The target was a DUF11 domain-containing protein from Cetobacterium.

Target sequence: MKKLLTLFMIISATIFAEIKTELVAQKVVTSSEGKIERVSAENANPGDIINYSFFMTNEDNETATNLNPTIPIPMGTSLIPDTISPKDFKVTINGRDFYDFPIKVDGKDVPNSEYRVVSWSIPELKAKGEKKVELSVQIHTVNKN

Starting binder: EIKLIPKELAQAAIFLILEGLESLYEEYESSSDDDDALNKFQKKSLKLLKKYQKFFVYFQKKQ

Here is the predicted structure of the unmutated complex.
């Protein structure tokens, strides 16, 4: 028992590179003087713009390659395509099949409210390096009334 | 070696997360009498995303 537990702890202590992650949501607002600011998303209102930023830190001494960071999009919001960064991304409306933006159905762009996931292609993240992927969405304002 | 989850596991997790987000949205829609319903929906959605964020990055086997 003790020898087996010690062996498990040694195997578990094998150092693998780990990508540390942090997802941050901020409200994007325009100040009374016209400046674009990012503030805490403690309260949400119809029409608010929410930025989702996904930070990755390579805490290892080796370069990570072929990363695909991914952000799911809540329903009741519309993707703002110009806010997607970096620009090497694909999108999906069904969570399965990824395509270049914009997706077309019957020759027409799908509504920005139908996008469900954005996925990026990150060729490398250097040892101790950091990378951010981000997008913003607008909370729907439509009332049936 | 970078220890990331495989693509297939990440995709399965993303589907479950999308189902969770849809369920939270349905709860929000059914709560039209609650003045705080949108705020609760956004907070619960963010909490769900943060809880499972380690599934948001995966690797694909290179050639």
């Amino acid at each position: 028992m003790k020898k087996l537990l010690t062996l498990f702890m040694i195997i578990s202590a094998t150092i693998f590179a780990e990508i540390k992650t942090e997802l941050v949501a901020q409200k994007v607002v325009t100040s009374s003087e016209g400046k674009i600011e990012r503030v805490s998303a403690e309260n949400a209102n119809p029409g608010d713009i929410i930025n989702y930023s996904f930070f990755m830190t390579n805490e290892d001494n080796e370069t990570a390659t072929n990363l695909n960071p991914t952000i799911p999009i809540p329903m009741g919001t519309s993707l703002i395509p110009d806010t997607i960064s970096p620009k090497d991304f694909k999108v999906t409306i069904n969570g399965r099949d990824f395509y270049d933006f914009p997706i077309k159905v019957d020759g027409k762009d799908v509504p920005n409210s139908e996008y469900r996931v954005v996925s990026w292609s990150i060729p490398e993240l250097k040892a101790k390096g950091e990378k951010k992927v981000e997008l913003s969405v607008q909370i729907h304002t439509v009332n049936k009334n | 070696e970078i220890k990331l989850i495989p693509k297939e596991l990440a995709q399965a997790a993303i589907f479950l997360i999308l189902e969770g987000l849809e369920s939270l949205y349905e709860e929000y829609e059914s709560s039209s009498d609650d003045d705080d319903a949108l705020n609760k929906f956004q907070k619960k959605s963010l909490k769900l995303l943060k809880k499972y964020q380690k599934f948001f990055v995966y690797f694909q086997k290179k050639q």

All structures and outcomes here came from computational prediction, and none was confirmed by experiment.

## Round 1: positions 43, 53, 56 and 62

The binder's edits were lysine 43 to asparagine, glutamine 53 to tyrosine, phenylalanine 56 to leucine and lysine 62 to serine. The variant scored below the starting design, which remained the parent sequence. Gln53 had hydrogen-bonded to target Thr21 and the backbone of Glu22 and Leu23, and tyrosine made none of these bonds. Leu56 kept its backbone bond to target Thr70 but no longer packed against it. Positions 43 and 62 were peripheral, so the cost probably arose at 53, 56 or both.

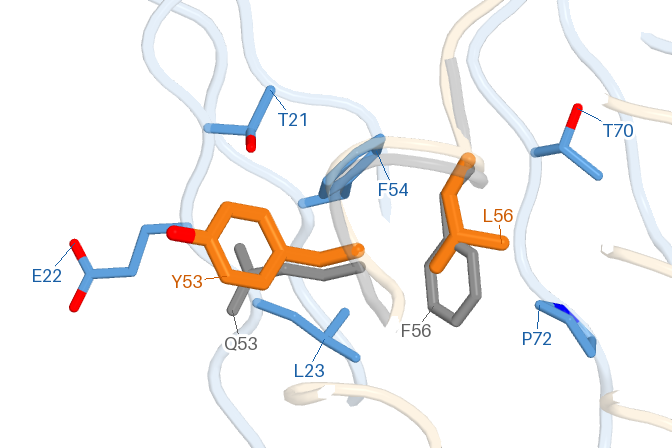
Glutamine 53 to tyrosine and phenylalanine 56 to leucine, with old side chains gray, new ones orange, and target Thr21, Glu22, Leu23, Phe54, Thr70 and Pro72 blue. Only one of the repeated predictions is pictured each time, with dashes for its possible hydrogen bonds; the text follows the consensus of the predictions, so the two can differ.

## Round 2: positions 2 and 54

Changing isoleucine 2 to lysine and lysine 54 to arginine left predicted affinity about the same, and neither edit was kept. In the binder's N-terminal loop, Ile2 had rested against target Ala17, Ile19 and Ala64, whereas lysine only grazed Phe16. Those hydrophobic contacts apparently contributed little. Arg54 stayed at the margin of the interface.

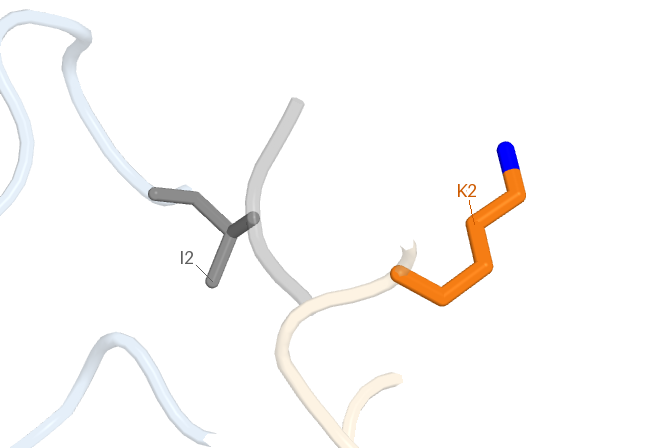
Isoleucine 2 to lysine, with the old binder laid onto the new pose and no target residue near enough to draw.

## Round 3: positions 2 and 23

Isoleucine 2 to lysine, now with serine 23 to glutamate, scored level with the parent sequence and was not adopted. This time Lys2 formed a salt bridge with target Glu62, but such pairs often add little when exposed to water. Binder position 23 had no lasting contact before or after.

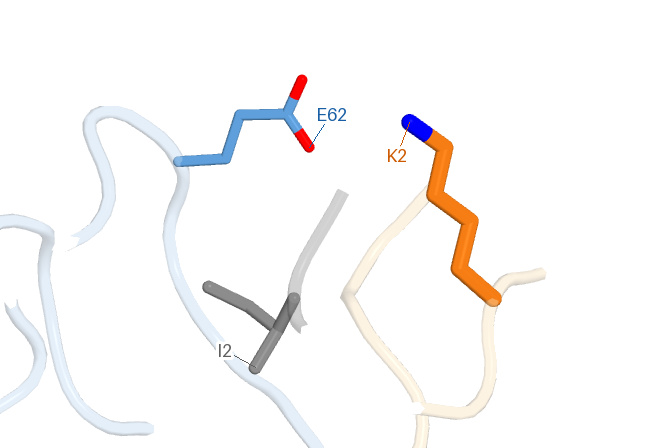
Isoleucine 2 to lysine beside target Glu62, with the old binder laid onto the new pose.

## Round 4: positions 2, 11, 15 and 16

Isoleucine 2 to lysine, glutamine 11 to glutamate, phenylalanine 15 to methionine and leucine 16 to lysine were together predicted to be harmless, and the parent sequence stood. In the first helix, Met15 preserved phenylalanine's contact with target Arg96 and added Gly95, suggesting that no ring was needed there. The other three new side chains found no stable partner.

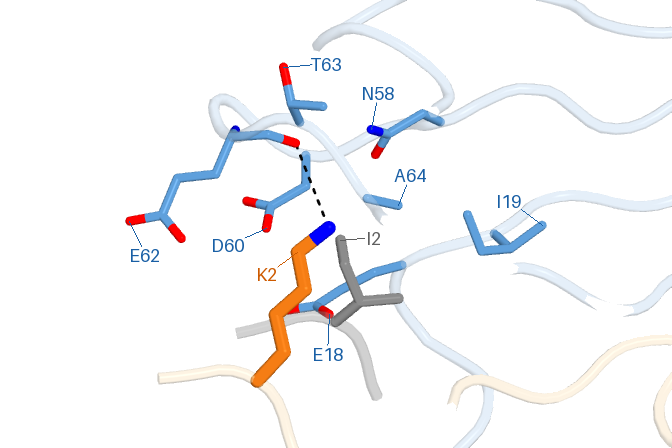
Isoleucine 2 to lysine, with target residues including Ile19, Asp60, Glu62 and Ala64.

## Round 5: positions 38 and 49

Leucine 38 to valine and leucine 49 to methionine, both in the second helix, made no clear difference to predicted affinity and were set aside. The shorter Val38 lost target Ala44 but held Asn45, Pro46 and Ile139. Flexible Met49 added target Tyr52 and Pro74 to Leu23 and Pro72. Both sites seemed to accept modest hydrophobic substitutions.

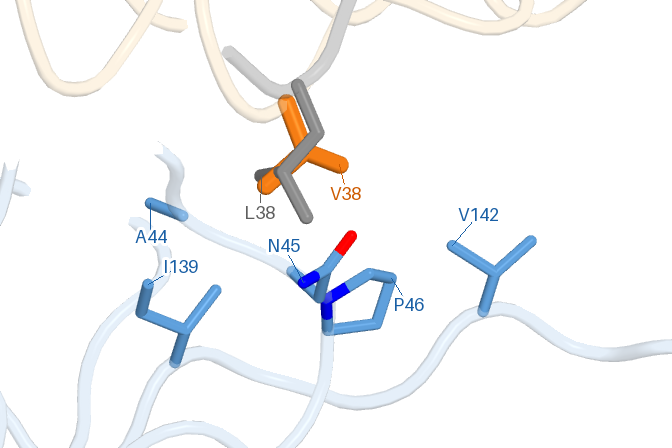
Leucine 38 to valine, with target Ala44, Asn45, Pro46, Ile139 and Val142.

## Round 6: positions 10 and 60

With alanine 10 to asparagine and glutamine 60 to serine, predicted affinity was higher, and this variant became the parent sequence. Ala10 had made no lasting contact, while Asn10 hydrogen-bonded to target Thr70. Gln60 had only brushed target Asn66 and Asn68, but Ser60 paired backbones with the former and hydrogen-bonded to the latter. This plausibly extended the pairing of the binder's short strand with the target, although the two edits' contributions could not be separated.

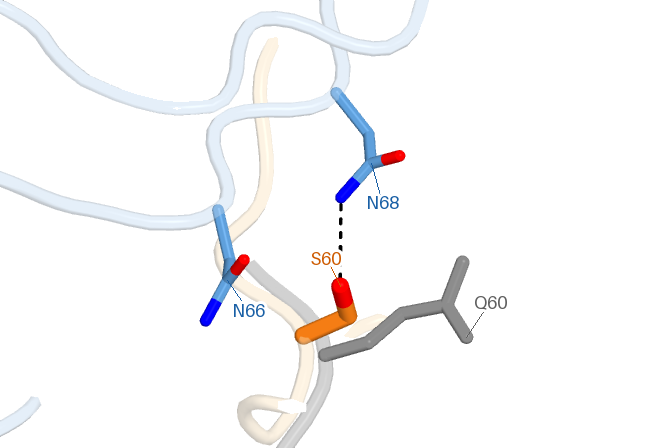
Glutamine 60 to serine, with target Asn66 and Asn68.

## Round 7: positions 3, 15, 22 and 45

This round combined lysine 3 to isoleucine, phenylalanine 15 to glutamine, glutamate 22 to tryptophan and serine 45 to tyrosine. It scored far below the parent sequence and was dropped. Ile3 and Trp22 kept their respective target partners, Phe16 and Met75. Gln15 traded packing against target Gly95 and Arg96 for a bond to the Gly95 backbone, and Tyr45 gained target Tyr52 and a bond to the Pro72 backbone. Elsewhere, binder Ile14 and Gln53 lost packing. The added bulk may have disturbed the seating of the helices, but the contacts singled out no cause.

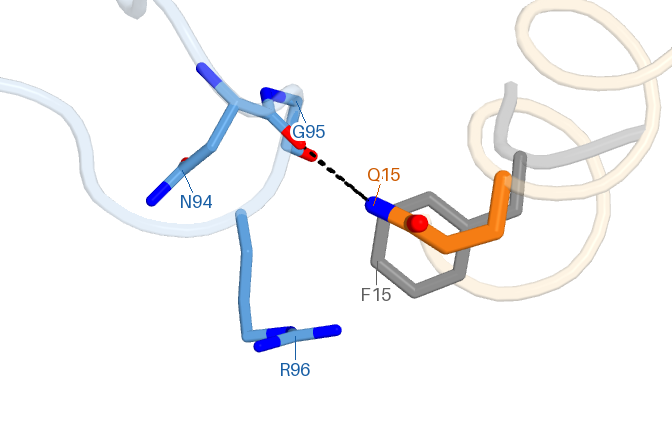
Phenylalanine 15 to glutamine, with target Asn94, Gly95 and Arg96.

## Round 8: positions 2 and 56

Isoleucine 2 to leucine with phenylalanine 56 to aspartate was expected to give a weaker binder, so the parent sequence stayed. Phe56 had sat among target Leu23, Phe54, Thr70 and Pro72. Aspartate hydrogen-bonded to Thr70 but left the other three, the binder shifted, and its Asn10 lost the bond to Thr70. Since position 2 was scarcely engaged, the likelier cause was a small charged group replacing a ring in a hydrophobic site.

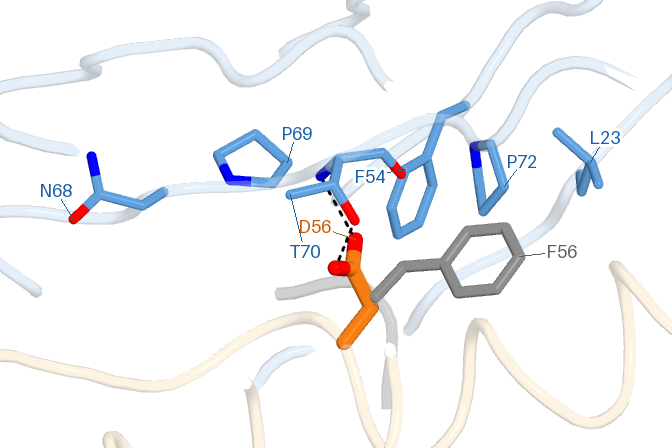
Phenylalanine 56 to aspartate, with target residues including Leu23, Phe54, Thr70 and Pro72.

## Round 9: positions 2 and 49

Isoleucine 2 to lysine and leucine 49 to isoleucine were predicted to be neutral and were not carried forward. Lys2 lay against target Phe16. Ile49 kept target Leu23 and exchanged Pro72 for Pro74, so a hydrophobic residue of the same size appeared to serve equally well.

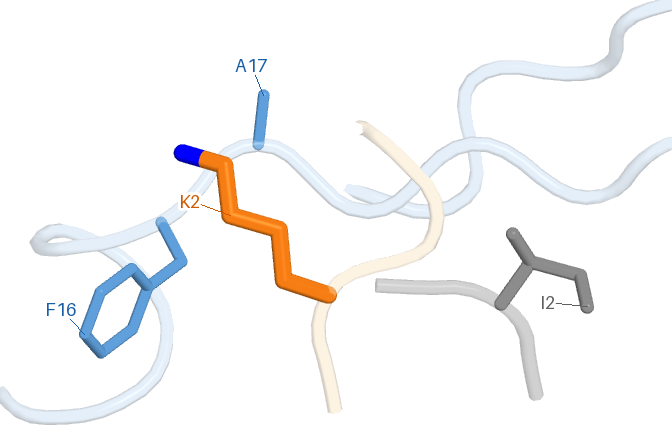
Isoleucine 2 to lysine near target Phe16 and Ala17, with the old binder laid onto the new pose.

## Round 10: positions 42, 49, 59 and 60

The edits were glutamine 42 to methionine, leucine 49 to tryptophan, phenylalanine 59 to isoleucine and serine 60 to leucine. Predicted affinity was much lower, and the set was rejected. Met42 kept glutamine's partners, Ile59 lost target Ile19 and Ala64, and Leu60, lacking a hydroxyl, lost the bond to target Asn68. Trp49 reached target Tyr52 and Ile71, but binder Ile14, Leu21 and Gln53 each lost packing, perhaps because the large ring crowded the interface.

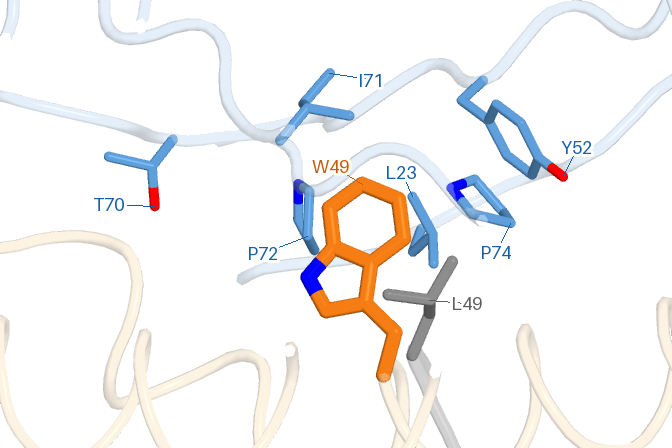
Leucine 49 to tryptophan, with target residues including Leu23, Tyr52, Ile71 and Pro72.

## Round 11: positions 2, 18, 53 and 61

Isoleucine 2 to methionine, leucine 18 to valine, glutamine 53 to phenylalanine and lysine 61 to leucine were jointly predicted to be very harmful and were discarded. Phe53 still covered target Thr21, Glu22 and Leu23, but its ring could not reproduce the amide's hydrogen bonds, echoing round 1. Val18 lost target Val117, and binder Asn10 lost its bond to target Thr70, either of which may have added to the cost. Positions 2 and 61 were marginal.

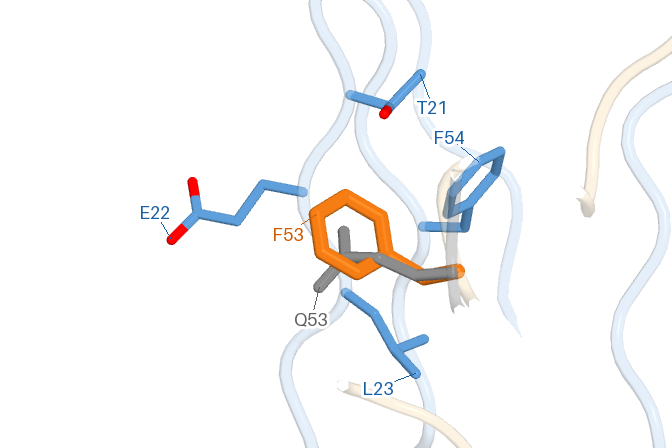
Glutamine 53 to phenylalanine, with target Thr21, Glu22, Leu23 and Phe54.

## Round 12: positions 15, 39, 59 and 62

Phenylalanine 15 to methionine, asparagine 39 to serine, phenylalanine 59 to proline and lysine 62 to asparagine scored on a par with the parent sequence, which was retained. Met15 held the same contacts, and Ser39 preserved the bond to the target's Ala44 backbone. Pro59 gave up target Ile19, Ala64 and Leu67, and Asn62 let go of target Asn66. The packing at binder position 59 thus looked dispensable, making it an unlikely explanation for round 10.

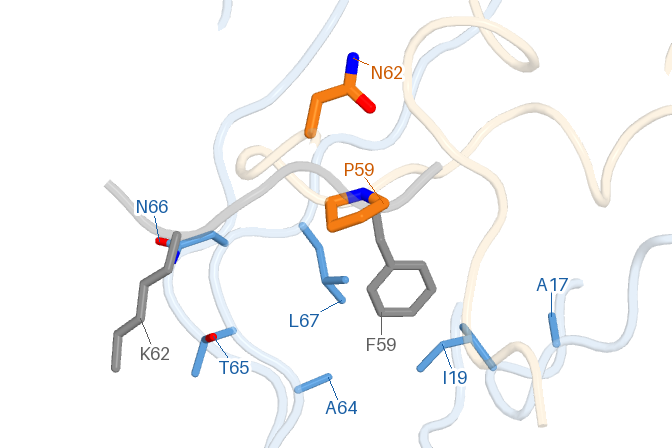
Phenylalanine 59 to proline and lysine 62 to asparagine, with target residues including Ile19, Ala64, Asn66 and Leu67.

## Round 13: positions 46 and 49

A variant with leucine 46 to methionine and leucine 49 to tryptophan was expected to be a much weaker binder and was not kept. Both residues gained target contacts, Met46 with Leu23 and Val24 and Trp49 with Tyr52 and Pro74, while binder Phe15 and Lys50 lost theirs. Tryptophan at 49 had now accompanied two large drops, whereas methionine and isoleucine were tolerated. That suggested a size limit, although tryptophan was not tested alone.

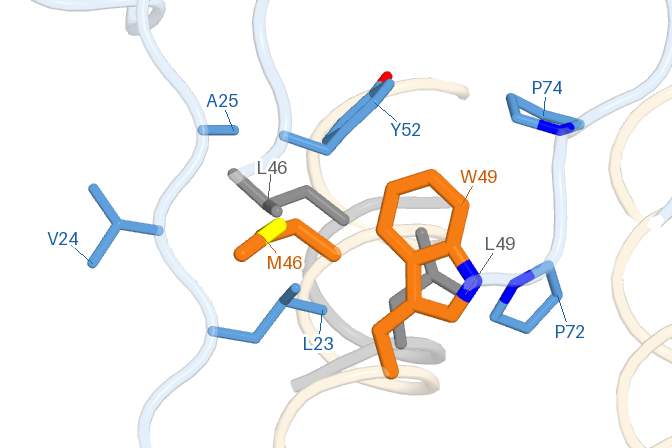
Leucine 49 to tryptophan and leucine 46 to methionine, with target Leu23, Val24, Ala25, Tyr52, Pro72 and Pro74.

## Round 14: positions 3, 28, 32 and 54

After lysine 3 to leucine, tyrosine 28 to glutamate, serine 32 to aspartate and lysine 54 to glutamate, the design scored far below the parent sequence and was dropped. The binder could not be placed reliably, so no new contacts could explain the result. Of the original residues, only Lys3 had made firm contact, with target Phe16. Every edit made the binder more negative, but a role for charge remained conjecture.

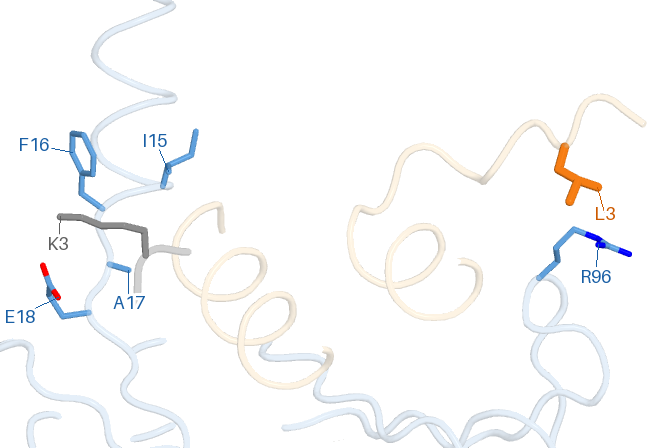
Lysine 3 to leucine near target Ile15, Phe16, Ala17, Glu18 and Arg96, with the variant laid onto the earlier design's pose.

## Round 15: positions 53 and 58

Glutamine 53 to arginine and tyrosine 58 to leucine lowered predicted affinity, leaving the parent sequence in place. Arg53 bonded to the backbone of target Thr21 but not to that of Glu22 or Leu23. Arginine's side chain only donates hydrogen bonds, whereas glutamine's also accepts them, which may suit this strand better. Leu58 kept its backbone pairing with target Asn68 but lost tyrosine's packing. The binder also moved, breaking its bonds from Asn10 to target Thr70 and from Ser60 to target Asn66.

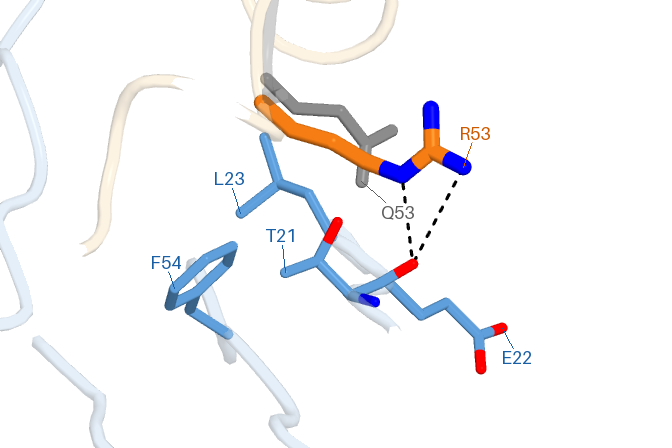
Glutamine 53 to arginine, with target Thr21, Glu22, Leu23 and Phe54.

## Round 16: positions 15, 34, 38 and 56

Phenylalanine 15 to valine, aspartate 34 to asparagine, leucine 38 to valine and phenylalanine 56 to lysine were predicted to be very harmful as a set, and none was retained. Lys56 bonded to the target's Asn68 backbone but lost all the ring's packing and the pairing with target Thr70. As in round 8, the binder shifted, suggesting that neither charge suited this site. Val15 lost contact and Val38 lost target Ile139, possibly compounding the effect. Position 34 stayed off the interface.

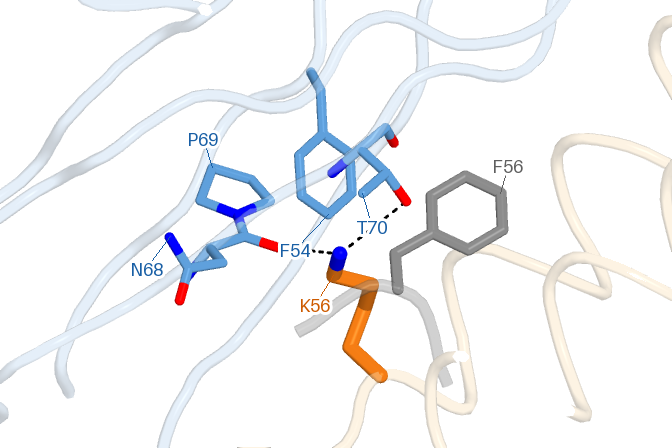
Phenylalanine 56 to lysine near target Phe54, Asn68, Pro69 and Thr70, with the old binder laid onto the new pose.

## Round 17: positions 4, 22, 41 and 42

This round combined leucine 4 to proline, glutamate 22 to arginine, phenylalanine 41 to tyrosine and glutamine 42 to methionine. It scored above the parent sequence and replaced it. Phe41 had only skimmed target Pro74 and Met75, while tyrosine, with its added hydroxyl, settled against Met75 and hydrogen-bonded to its backbone. Met42 put a nonpolar chain against target Ala44 and Ile139 and also reached Thr77. Pro4 lightly touched target Phe16, and Arg22 kept the contact with target Met75. Positions 41 and 42 offered the most plausible explanation, though neither was isolated.

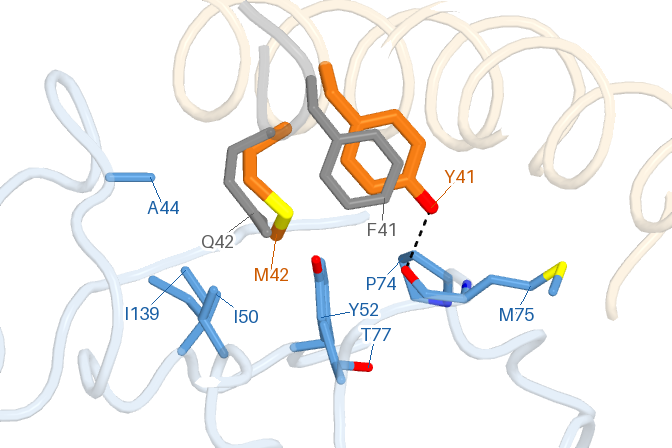
Glutamine 42 to methionine and phenylalanine 41 to tyrosine, with target residues including Ala44, Met75, Thr77 and Ile139.

## Round 18: positions 46 and 49

Leucine 46 to tyrosine and leucine 49 to methionine left predicted affinity essentially unchanged and were not adopted. Leu46 had touched only target Ala25, whereas tyrosine spanned Leu23 to Ala25 and bonded to the backbone there. Met49 added target Leu23, Tyr52 and Pro74. Binder Asn39 lost its bond to target Asn43, but the contacts did not clearly explain why the gains brought no benefit.

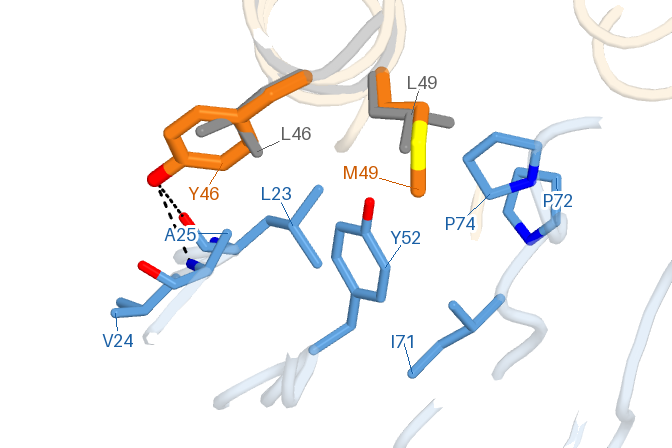
Leucine 49 to methionine and leucine 46 to tyrosine, with target residues including Leu23, Ala25, Tyr52 and Pro74.

## What the predictions favored

The best design came from round 17. It had a confidently predicted interface and scored far above the start, carrying Asn10 and Ser60 from round 6 along with Pro4, Arg22, Tyr41 and Met42.

Final binder: EIKPIPKELNQAAIFLILEGLRSLYEEYESSSDDDDALNKYMKKSLKLLKKYQKFFVYFSKKQ

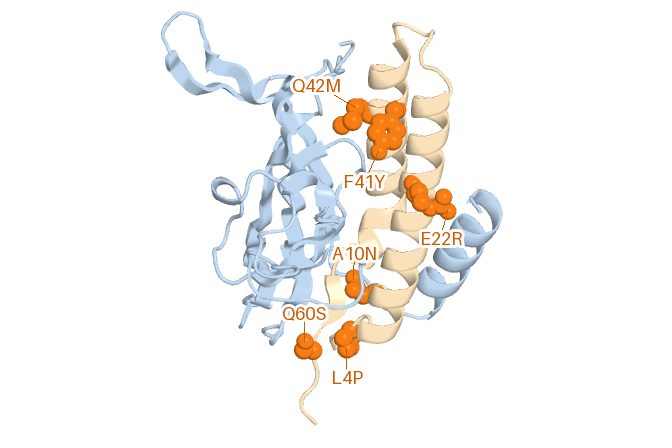
The final complex, with the target pale blue, the binder pale orange and side chains that differ from the start as orange spheres.

Because edits always came in groups, the preferences of single positions were inferred. The predictions most consistently favored two binder anchors: Gln53, whose amide bonded to the target strand from Thr21 to Leu23, and Phe56, whose ring lay among target Leu23, Phe54 and Pro72. Around them, they favored polar Asn10 and Ser60 bonding to the target's Asn66 to Thr70 stretch, and the set that placed Tyr41 against target Met75 and nonpolar Met42 against target Ala44 and Ile139. Binder position 49 suited a medium-sized hydrophobic residue, while positions 2 and 59 appeared permissive.

The predictions disfavored variants with an aromatic residue or arginine at 53, leucine or a charged residue at 56, or tryptophan at 49. They also went strongly against the set that added bulk at 22 and 45 and the set from round 14 that made the binder more negative. Extra contacts alone were a poor guide, and the favored designs added hydrogen bonds while leaving both anchors in place.